Interviewer: The target is Replication protein A 14 kDa subunit B, from Mesangiospermae: MDTSNPAVFVNMELLRMYVGRKVRAVIQVIRSEGGVIIGKSTDEQQLVIKGTPPSFPLTTFVEVIGIADSNQSIRAEIWTNFGDTFDTYAYNQLCQLANGEYKHLFL

The starting nanobody, numbered sequentially along its chain: QVQLQESGGGLVQAGGSLRLSCTTSGRTSSILVESWFRQAPGEEREFVGAIFTVVPYTDYADSVKGRFTISRDNAKNTFYLQMNSLKTEDTAVYYCAALVPSRDDDYEDRLYWGQGTQVTVSS

Designer: All structures and outcomes here are computed, with no experimental support.

Interviewer: Binder Val33 touches target Phe106, Val54 meets target Phe86, Ala90 and Tyr91, and Arg110 and, faintly, Asp109 meet target Tyr102. What happens with p.Val33Ile, p.Val54Thr, p.Asp109Pro and p.Arg110Gly?

Designer: Predicted binding gets much weaker. No reliable pose emerges, so contacts cannot explain why.

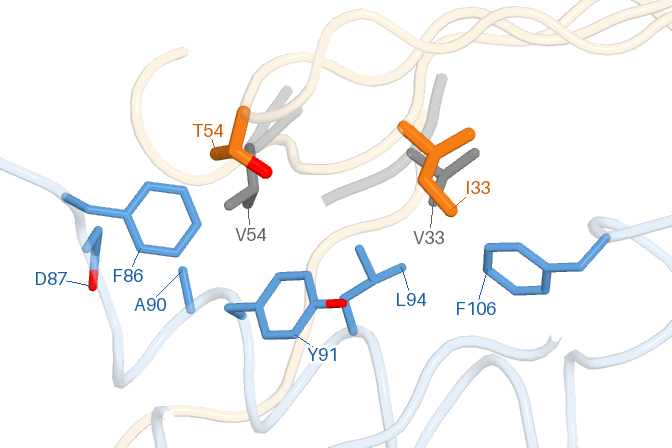
Swaps p.Val54Thr and p.Val33Ile near target Phe86, Tyr91 and Phe106, with old side chains gray, new ones orange and target residues blue. Only one of the repeated predictions is pictured each time, with dashes for its possible hydrogen bonds; the discussion ignores those that don't recur across predictions.

Interviewer: Binder Phe52 touches target Leu94 and Phe106, Val54 the target's Phe86 patch, and Pro101 target Gln93; Ser102 has no steady partner. Would p.Phe52Tyr, p.Val54Leu, p.Pro101Ala and p.Ser102Leu make a poorer binder?

Designer: No, a far better one in the prediction, and it becomes the parent for the next trial. Tyr52 meets target Phe9 and Phe106, while Leu54 keeps target Ala90 and Tyr91. Binder Arg110 and the Leu102 backbone hydrogen-bond to target Gln93, and binder Asp59 forms a salt bridge with target Arg24. Removing proline may let the loop settle, though no swap is isolated.

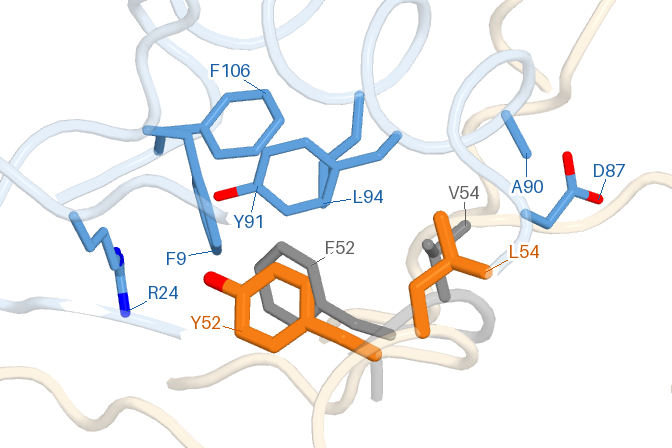
Swaps p.Val54Leu and p.Phe52Tyr near target Phe9, Tyr91 and Phe106.

Interviewer: Binder Asp59 pairs with target Arg24, Leu99 and Leu111 share target Tyr102 and Leu105, and Arg103 lacks steady contacts. Do p.Asp59Glu, p.Leu99Tyr, p.Arg103Glu and p.Leu111Ile cost us anything?

Designer: Yes, much predicted binding is lost. The salt bridge disappears, Tyr99 loses target Tyr102 and Phe106, and Ile111 loses target Leu105. Glutamate keeps the charge, so the bridge may also depend on length.

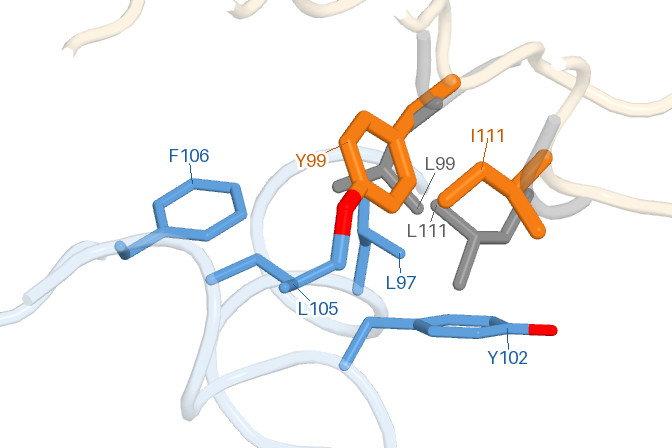
Swaps p.Leu99Tyr and p.Leu111Ile near target Tyr102, Leu105 and Phe106.

Interviewer: Binder Arg110 contacts target Gln93, Leu97 and Tyr102; Asp105 has no steady partner. Do p.Asp105Pro and p.Arg110Leu undermine the parent?

Designer: Yes, modelled binding falls. Leu110 keeps only target Tyr102. The lost hydrogen bond or proline's rigidity could be responsible.

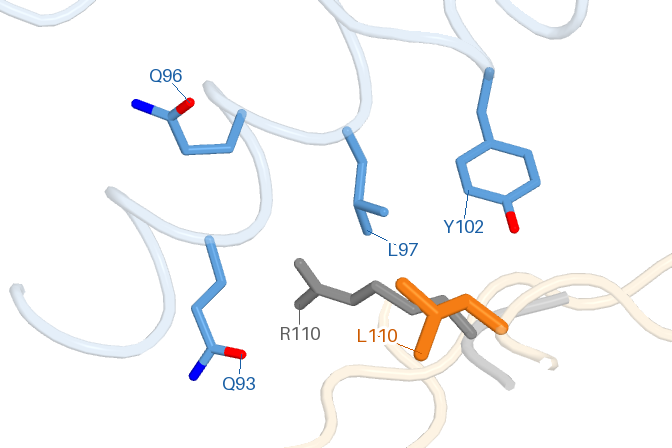
Swap p.Arg110Leu near target Gln93, Leu97 and Tyr102.

Interviewer: Binder Leu32 touches target Gln93 and Leu94, while Leu99 nestles among target Leu97, Tyr102, Leu105 and Phe106. Are p.Leu32Trp and p.Leu99Arg a gain or a loss?

Designer: A large predicted loss, without a dependable pose. Extra bulk and a charge plausibly suit this hydrophobic surface poorly.

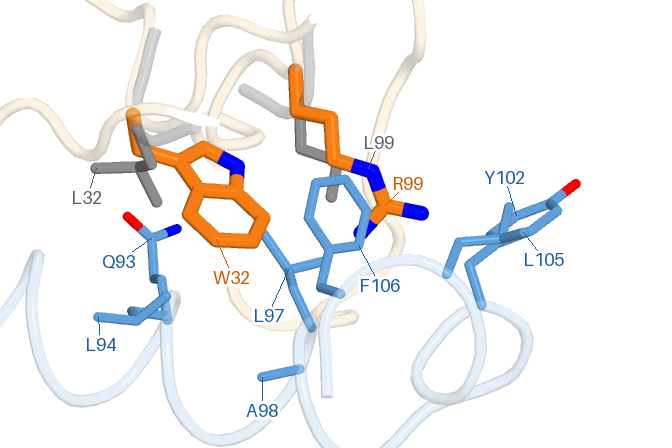
Swaps p.Leu32Trp and p.Leu99Arg near target Leu94, Leu97 and Phe106.

Interviewer: Binder Tyr52 touches target Phe9 and Phe106, Tyr57 hydrogen-bonds to target Glu63, and Leu102 to target Gln93; Thr58 lacks steady contacts. What happens with p.Tyr52Pro, p.Tyr57Phe, p.Thr58Ile and p.Leu102Gln?

Designer: Computed binding weakens. Pro52 only grazes target Phe106, Phe57 lacks the hydroxyl for target Glu63, and the bridge to target Arg24 goes. Those losses apparently outweigh Gln102's added backbone bond to target Tyr89.

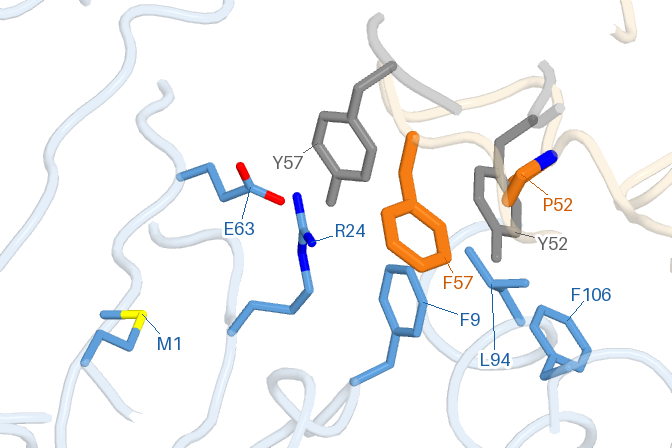
Swaps p.Tyr57Phe and p.Tyr52Pro near target Phe9, Glu63 and Phe106.

Interviewer: Binder Leu54 touches target Ala90 and Tyr91, Tyr57 target Phe9, Arg24 and Glu63, and Leu111 target Tyr102 and Leu105; Asp104 has no steady partner. Would p.Leu54Ile, p.Tyr57Asp, p.Asp104Ile and p.Leu111Phe make a poorer binder?

Designer: Yes, a far poorer one is predicted. Asp57 pairs with target Arg24, but binder Asp59 loses that pairing, and the bond to target Glu63 vanishes. Ile54 trades its contacts for target Phe86. The new bridge probably just displaces the old.

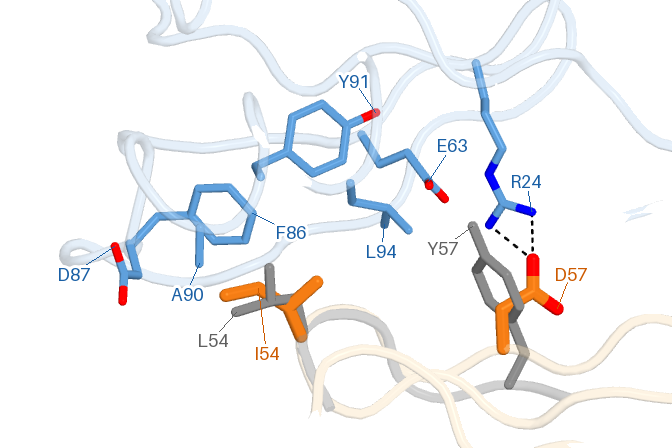
Swaps p.Leu54Ile and p.Tyr57Asp near target Arg24, Glu63 and Phe86.

Interviewer: Binder Tyr57 bonds to target Glu63, and Leu102 to target Gln93. Do p.Tyr57Val and p.Leu102His cost anything?

Designer: Yes, predicted binding drops. His102 preserves the backbone bond, but Val57 reaches only target Arg24, suggesting that tyrosine's ring and hydroxyl are missed.

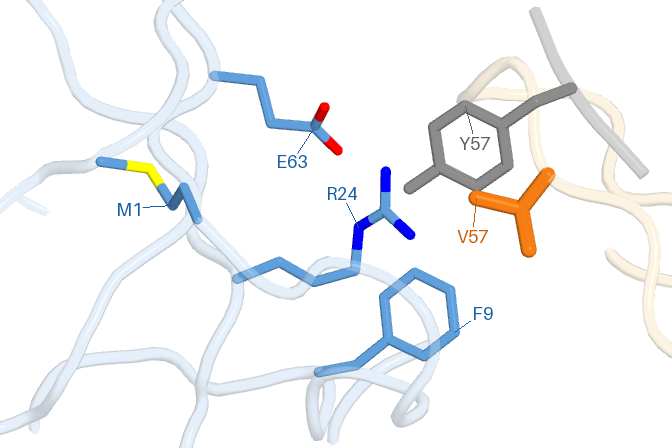
Swap p.Tyr57Val near target Phe9, Arg24 and Glu63.

Interviewer: Binder Leu32 rests against target Gln93 and Leu94, and Ala101 brushes that glutamine. Do p.Leu32Trp and p.Ala101Pro undermine the parent?

Designer: Yes, severely in the model. Trp32 adds target Ala90 and Leu97, yet both hydrogen bonds to target Gln93 disappear. The large ring or restored proline may displace the binder's CDR3 loop.

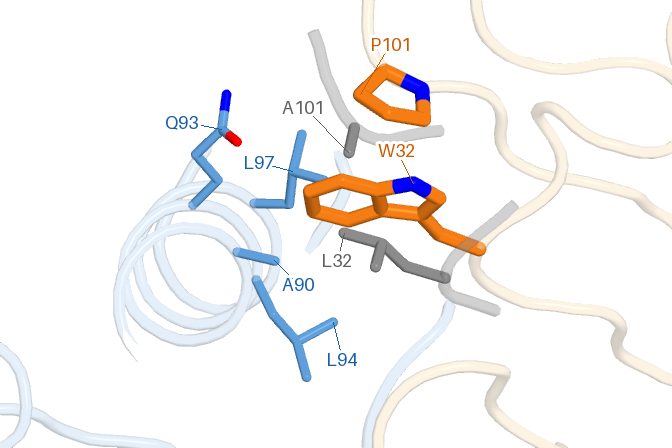
Swaps p.Leu32Trp and p.Ala101Pro near target Ala90, Gln93 and Leu97.

Interviewer: Binder Val100 grazes target Leu97, and Leu102 bonds to target Gln93. Are p.Val100Ile and p.Leu102Asn a gain or a loss?

Designer: Seemingly neither; predicted binding is about level, and the parent stays. Both contacts persist, probably because one is marginal and the other uses the backbone.

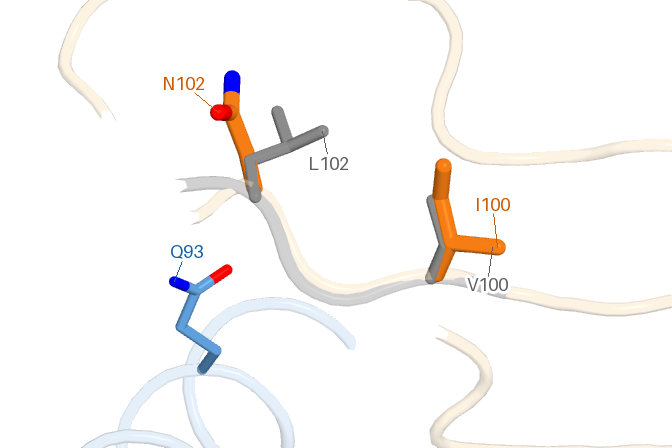
Swaps p.Leu102Asn and p.Val100Ile near target Gln93.

Interviewer: Binder Thr58 lacks steady contacts, while Arg110 meets target Gln93, Leu97 and Tyr102. What happens with p.Thr58Ala and p.Arg110Leu?

Designer: Predicted binding improves, and this becomes the parent. Leu110 keeps only target Tyr102, while binder Leu32 regains target Leu97. Since p.Arg110Leu loses alongside p.Asp105Pro, the accompanying swap seems decisive, though the contacts don't clearly explain how.

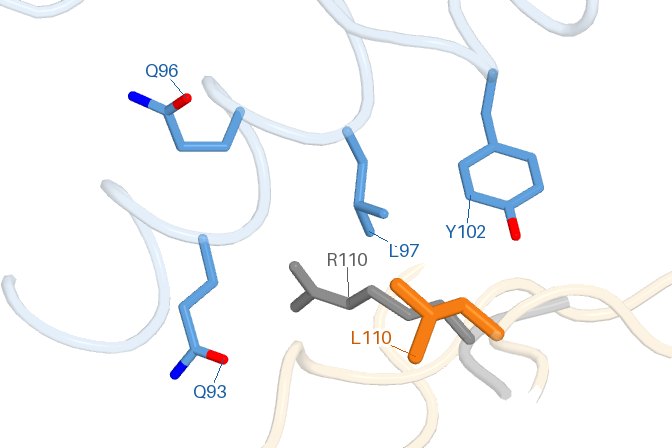
Swap p.Arg110Leu near target Gln93, Leu97 and Tyr102.

Interviewer: Binder Tyr52 touches target Phe9 and Phe106, Asp59 target Arg24, and Leu102 target Gln93 and Gln96; Val100 skims target Leu97. Would p.Tyr52Ile, p.Asp59Glu, p.Val100Leu and p.Leu102Val make a poorer binder?

Designer: Yes, far poorer as modelled. Ile52 adds target Leu94, but the bonds to target Arg24, Glu63 and Gln93 go. New bonds to target Tyr89 and Phe106 apparently cannot compensate.

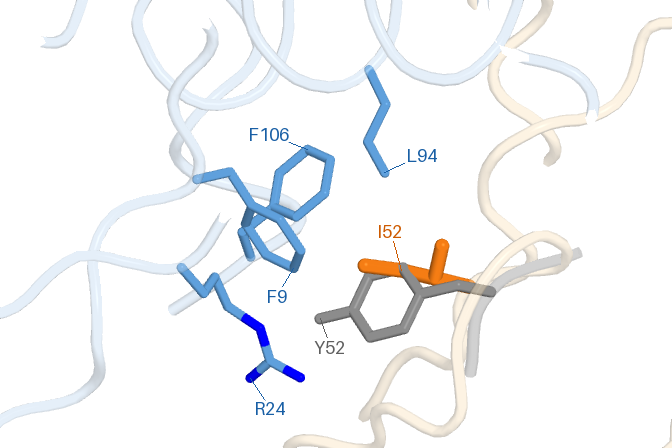
Swap p.Tyr52Ile near target Phe9, Leu94 and Phe106.

Interviewer: Binder Tyr57 meets target Arg24 and Glu63, and Ala101 brushes target Gln93. Do p.Tyr57Ser and p.Ala101Val cost anything?

Designer: Yes, a great deal of predicted binding. Val101 gains packing and Ser57 hydrogen-bonds to target Arg24, but binder Asp59 loses its bridge. Serine is probably too short to reach target Glu63.

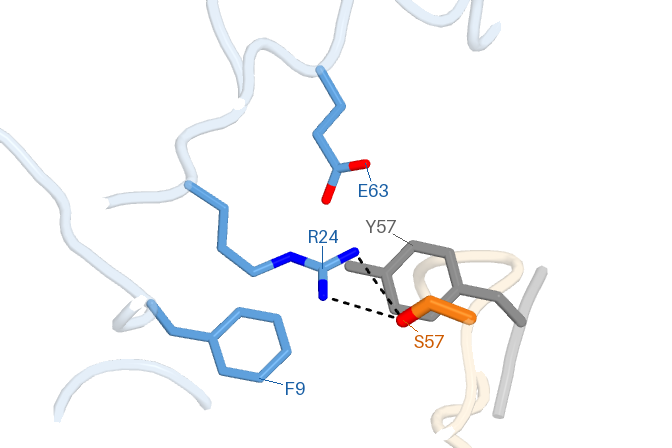
Swap p.Tyr57Ser near target Arg24 and Glu63.

Interviewer: Binder Tyr52 touches target Phe9 and Phe106, and Leu99 target Tyr102, Leu105 and Phe106. Do p.Tyr52Phe and p.Leu99Trp undermine the parent?

Designer: Yes, computed binding falls sharply. The pose shifts, Phe52 leaves target Phe106, and Trp99 trades target Leu105 for Leu97. Tryptophan's bulk may push the binder out of register.

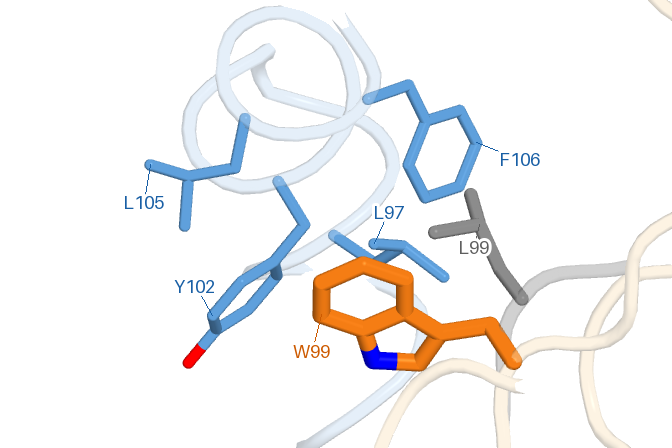
Swap p.Leu99Trp near target Leu97, Leu105 and Phe106.

Interviewer: Binder Leu32 lies around target Leu94, Tyr52 and Leu99 share target Phe106, and Val55 touches target Phe9 and Phe82. Are p.Leu32Tyr, p.Tyr52Val, p.Val55Tyr and p.Leu99Tyr a gain or a loss?

Designer: A heavy predicted loss. Three new rings may crowd the interface, but there is no trustworthy pose to check.

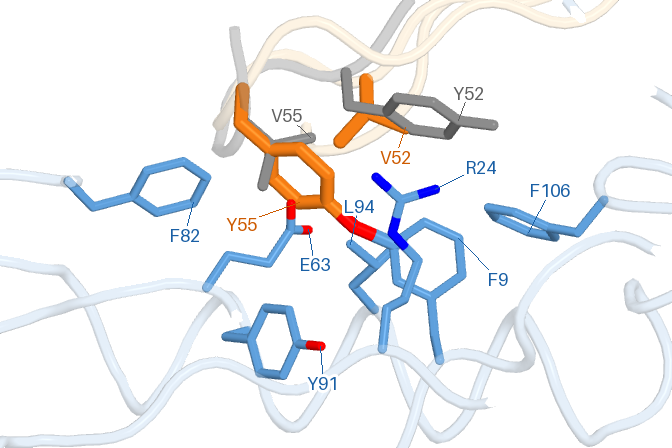
Swaps p.Val55Tyr and p.Tyr52Val near target Phe9, Phe82 and Phe106.

Interviewer: Binder Leu32 and Leu54 cover the target helix from Ala90 to Leu97, while Leu110 and Leu111 share target Tyr102. What happens with p.Leu32Phe, p.Leu54Phe, p.Leu110Gln and p.Leu111Val?

Designer: Expected binding gets much weaker. Phe54 gains contacts and Gln110 bonds to target Gln93, but binder Val33 and Tyr52 lose target Phe106. The rings may pry their neighbours away.

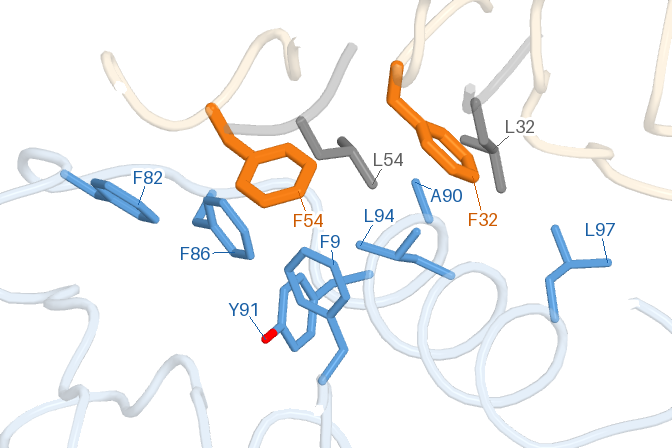
Swaps p.Leu54Phe and p.Leu32Phe near target Phe86, Tyr91 and Leu94.

Interviewer: Binder Leu99 meets target Tyr102, Leu105 and Phe106, and Val100 grazes target Leu97. Would p.Leu99Val and p.Val100Phe make a poorer binder?

Designer: Yes, a much poorer one is predicted. Val99 touches only target Leu97, and Phe100 finds no steady partner. Valine likely lacks leucine's reach.

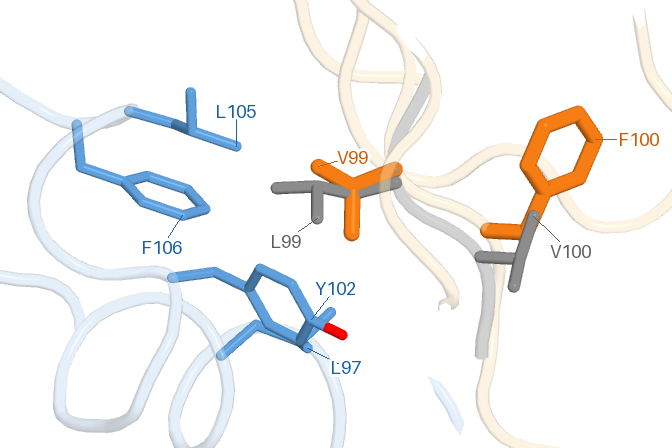
Swaps p.Leu99Val and p.Val100Phe near target Leu97, Tyr102 and Phe106.

Interviewer: Which design is best overall?

Designer: The one carrying p.Phe52Tyr, p.Val54Leu, p.Thr58Ala, p.Pro101Ala, p.Ser102Leu and p.Arg110Leu. Its interface is confidently modelled, and it is predicted to bind far better than the start: QVQLQESGGGLVQAGGSLRLSCTTSGRTSSILVESWFRQAPGEEREFVGAIYTLVPYADYADSVKGRFTISRDNAKNTFYLQMNSLKTEDTAVYYCAALVALRDDDYEDLLYWGQGTQVTVSS

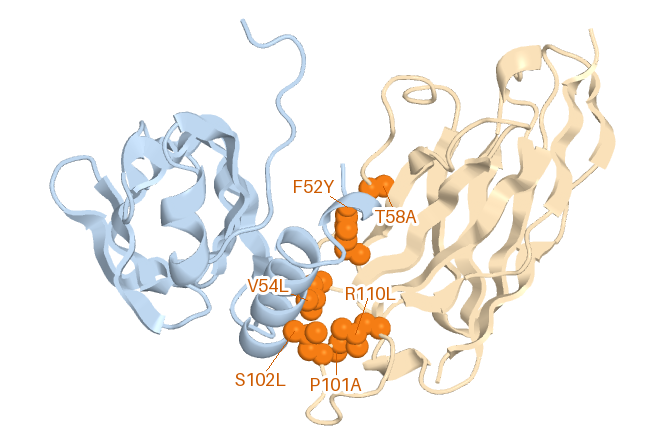
The final complex, with the target pale blue, the binder pale orange and side chains that differ from the start as orange spheres.

Interviewer: What does this target want from a binder?

Designer: The predictions favor moderately sized hydrophobic side chains against its helices: binder Leu32 on target Leu94 and Leu97, Leu54 on target Ala90 and Tyr91, and Leu99 and Leu111 on target Tyr102 and Leu105. Binder Tyr52 and Val55 together cover target Phe9, Phe82 and Phe106.

They also favor three polar anchors: binder Tyr57 to target Glu63, Asp59 to target Arg24, and the backbone at binder position 102 to target Gln93, where asparagine also seems tolerated.

They disfavor aromatics at binder position 32, proline at 101, and replacing Tyr57, Asp59 or Leu99. Because every trial combines swaps, each of these preferences remains an inference.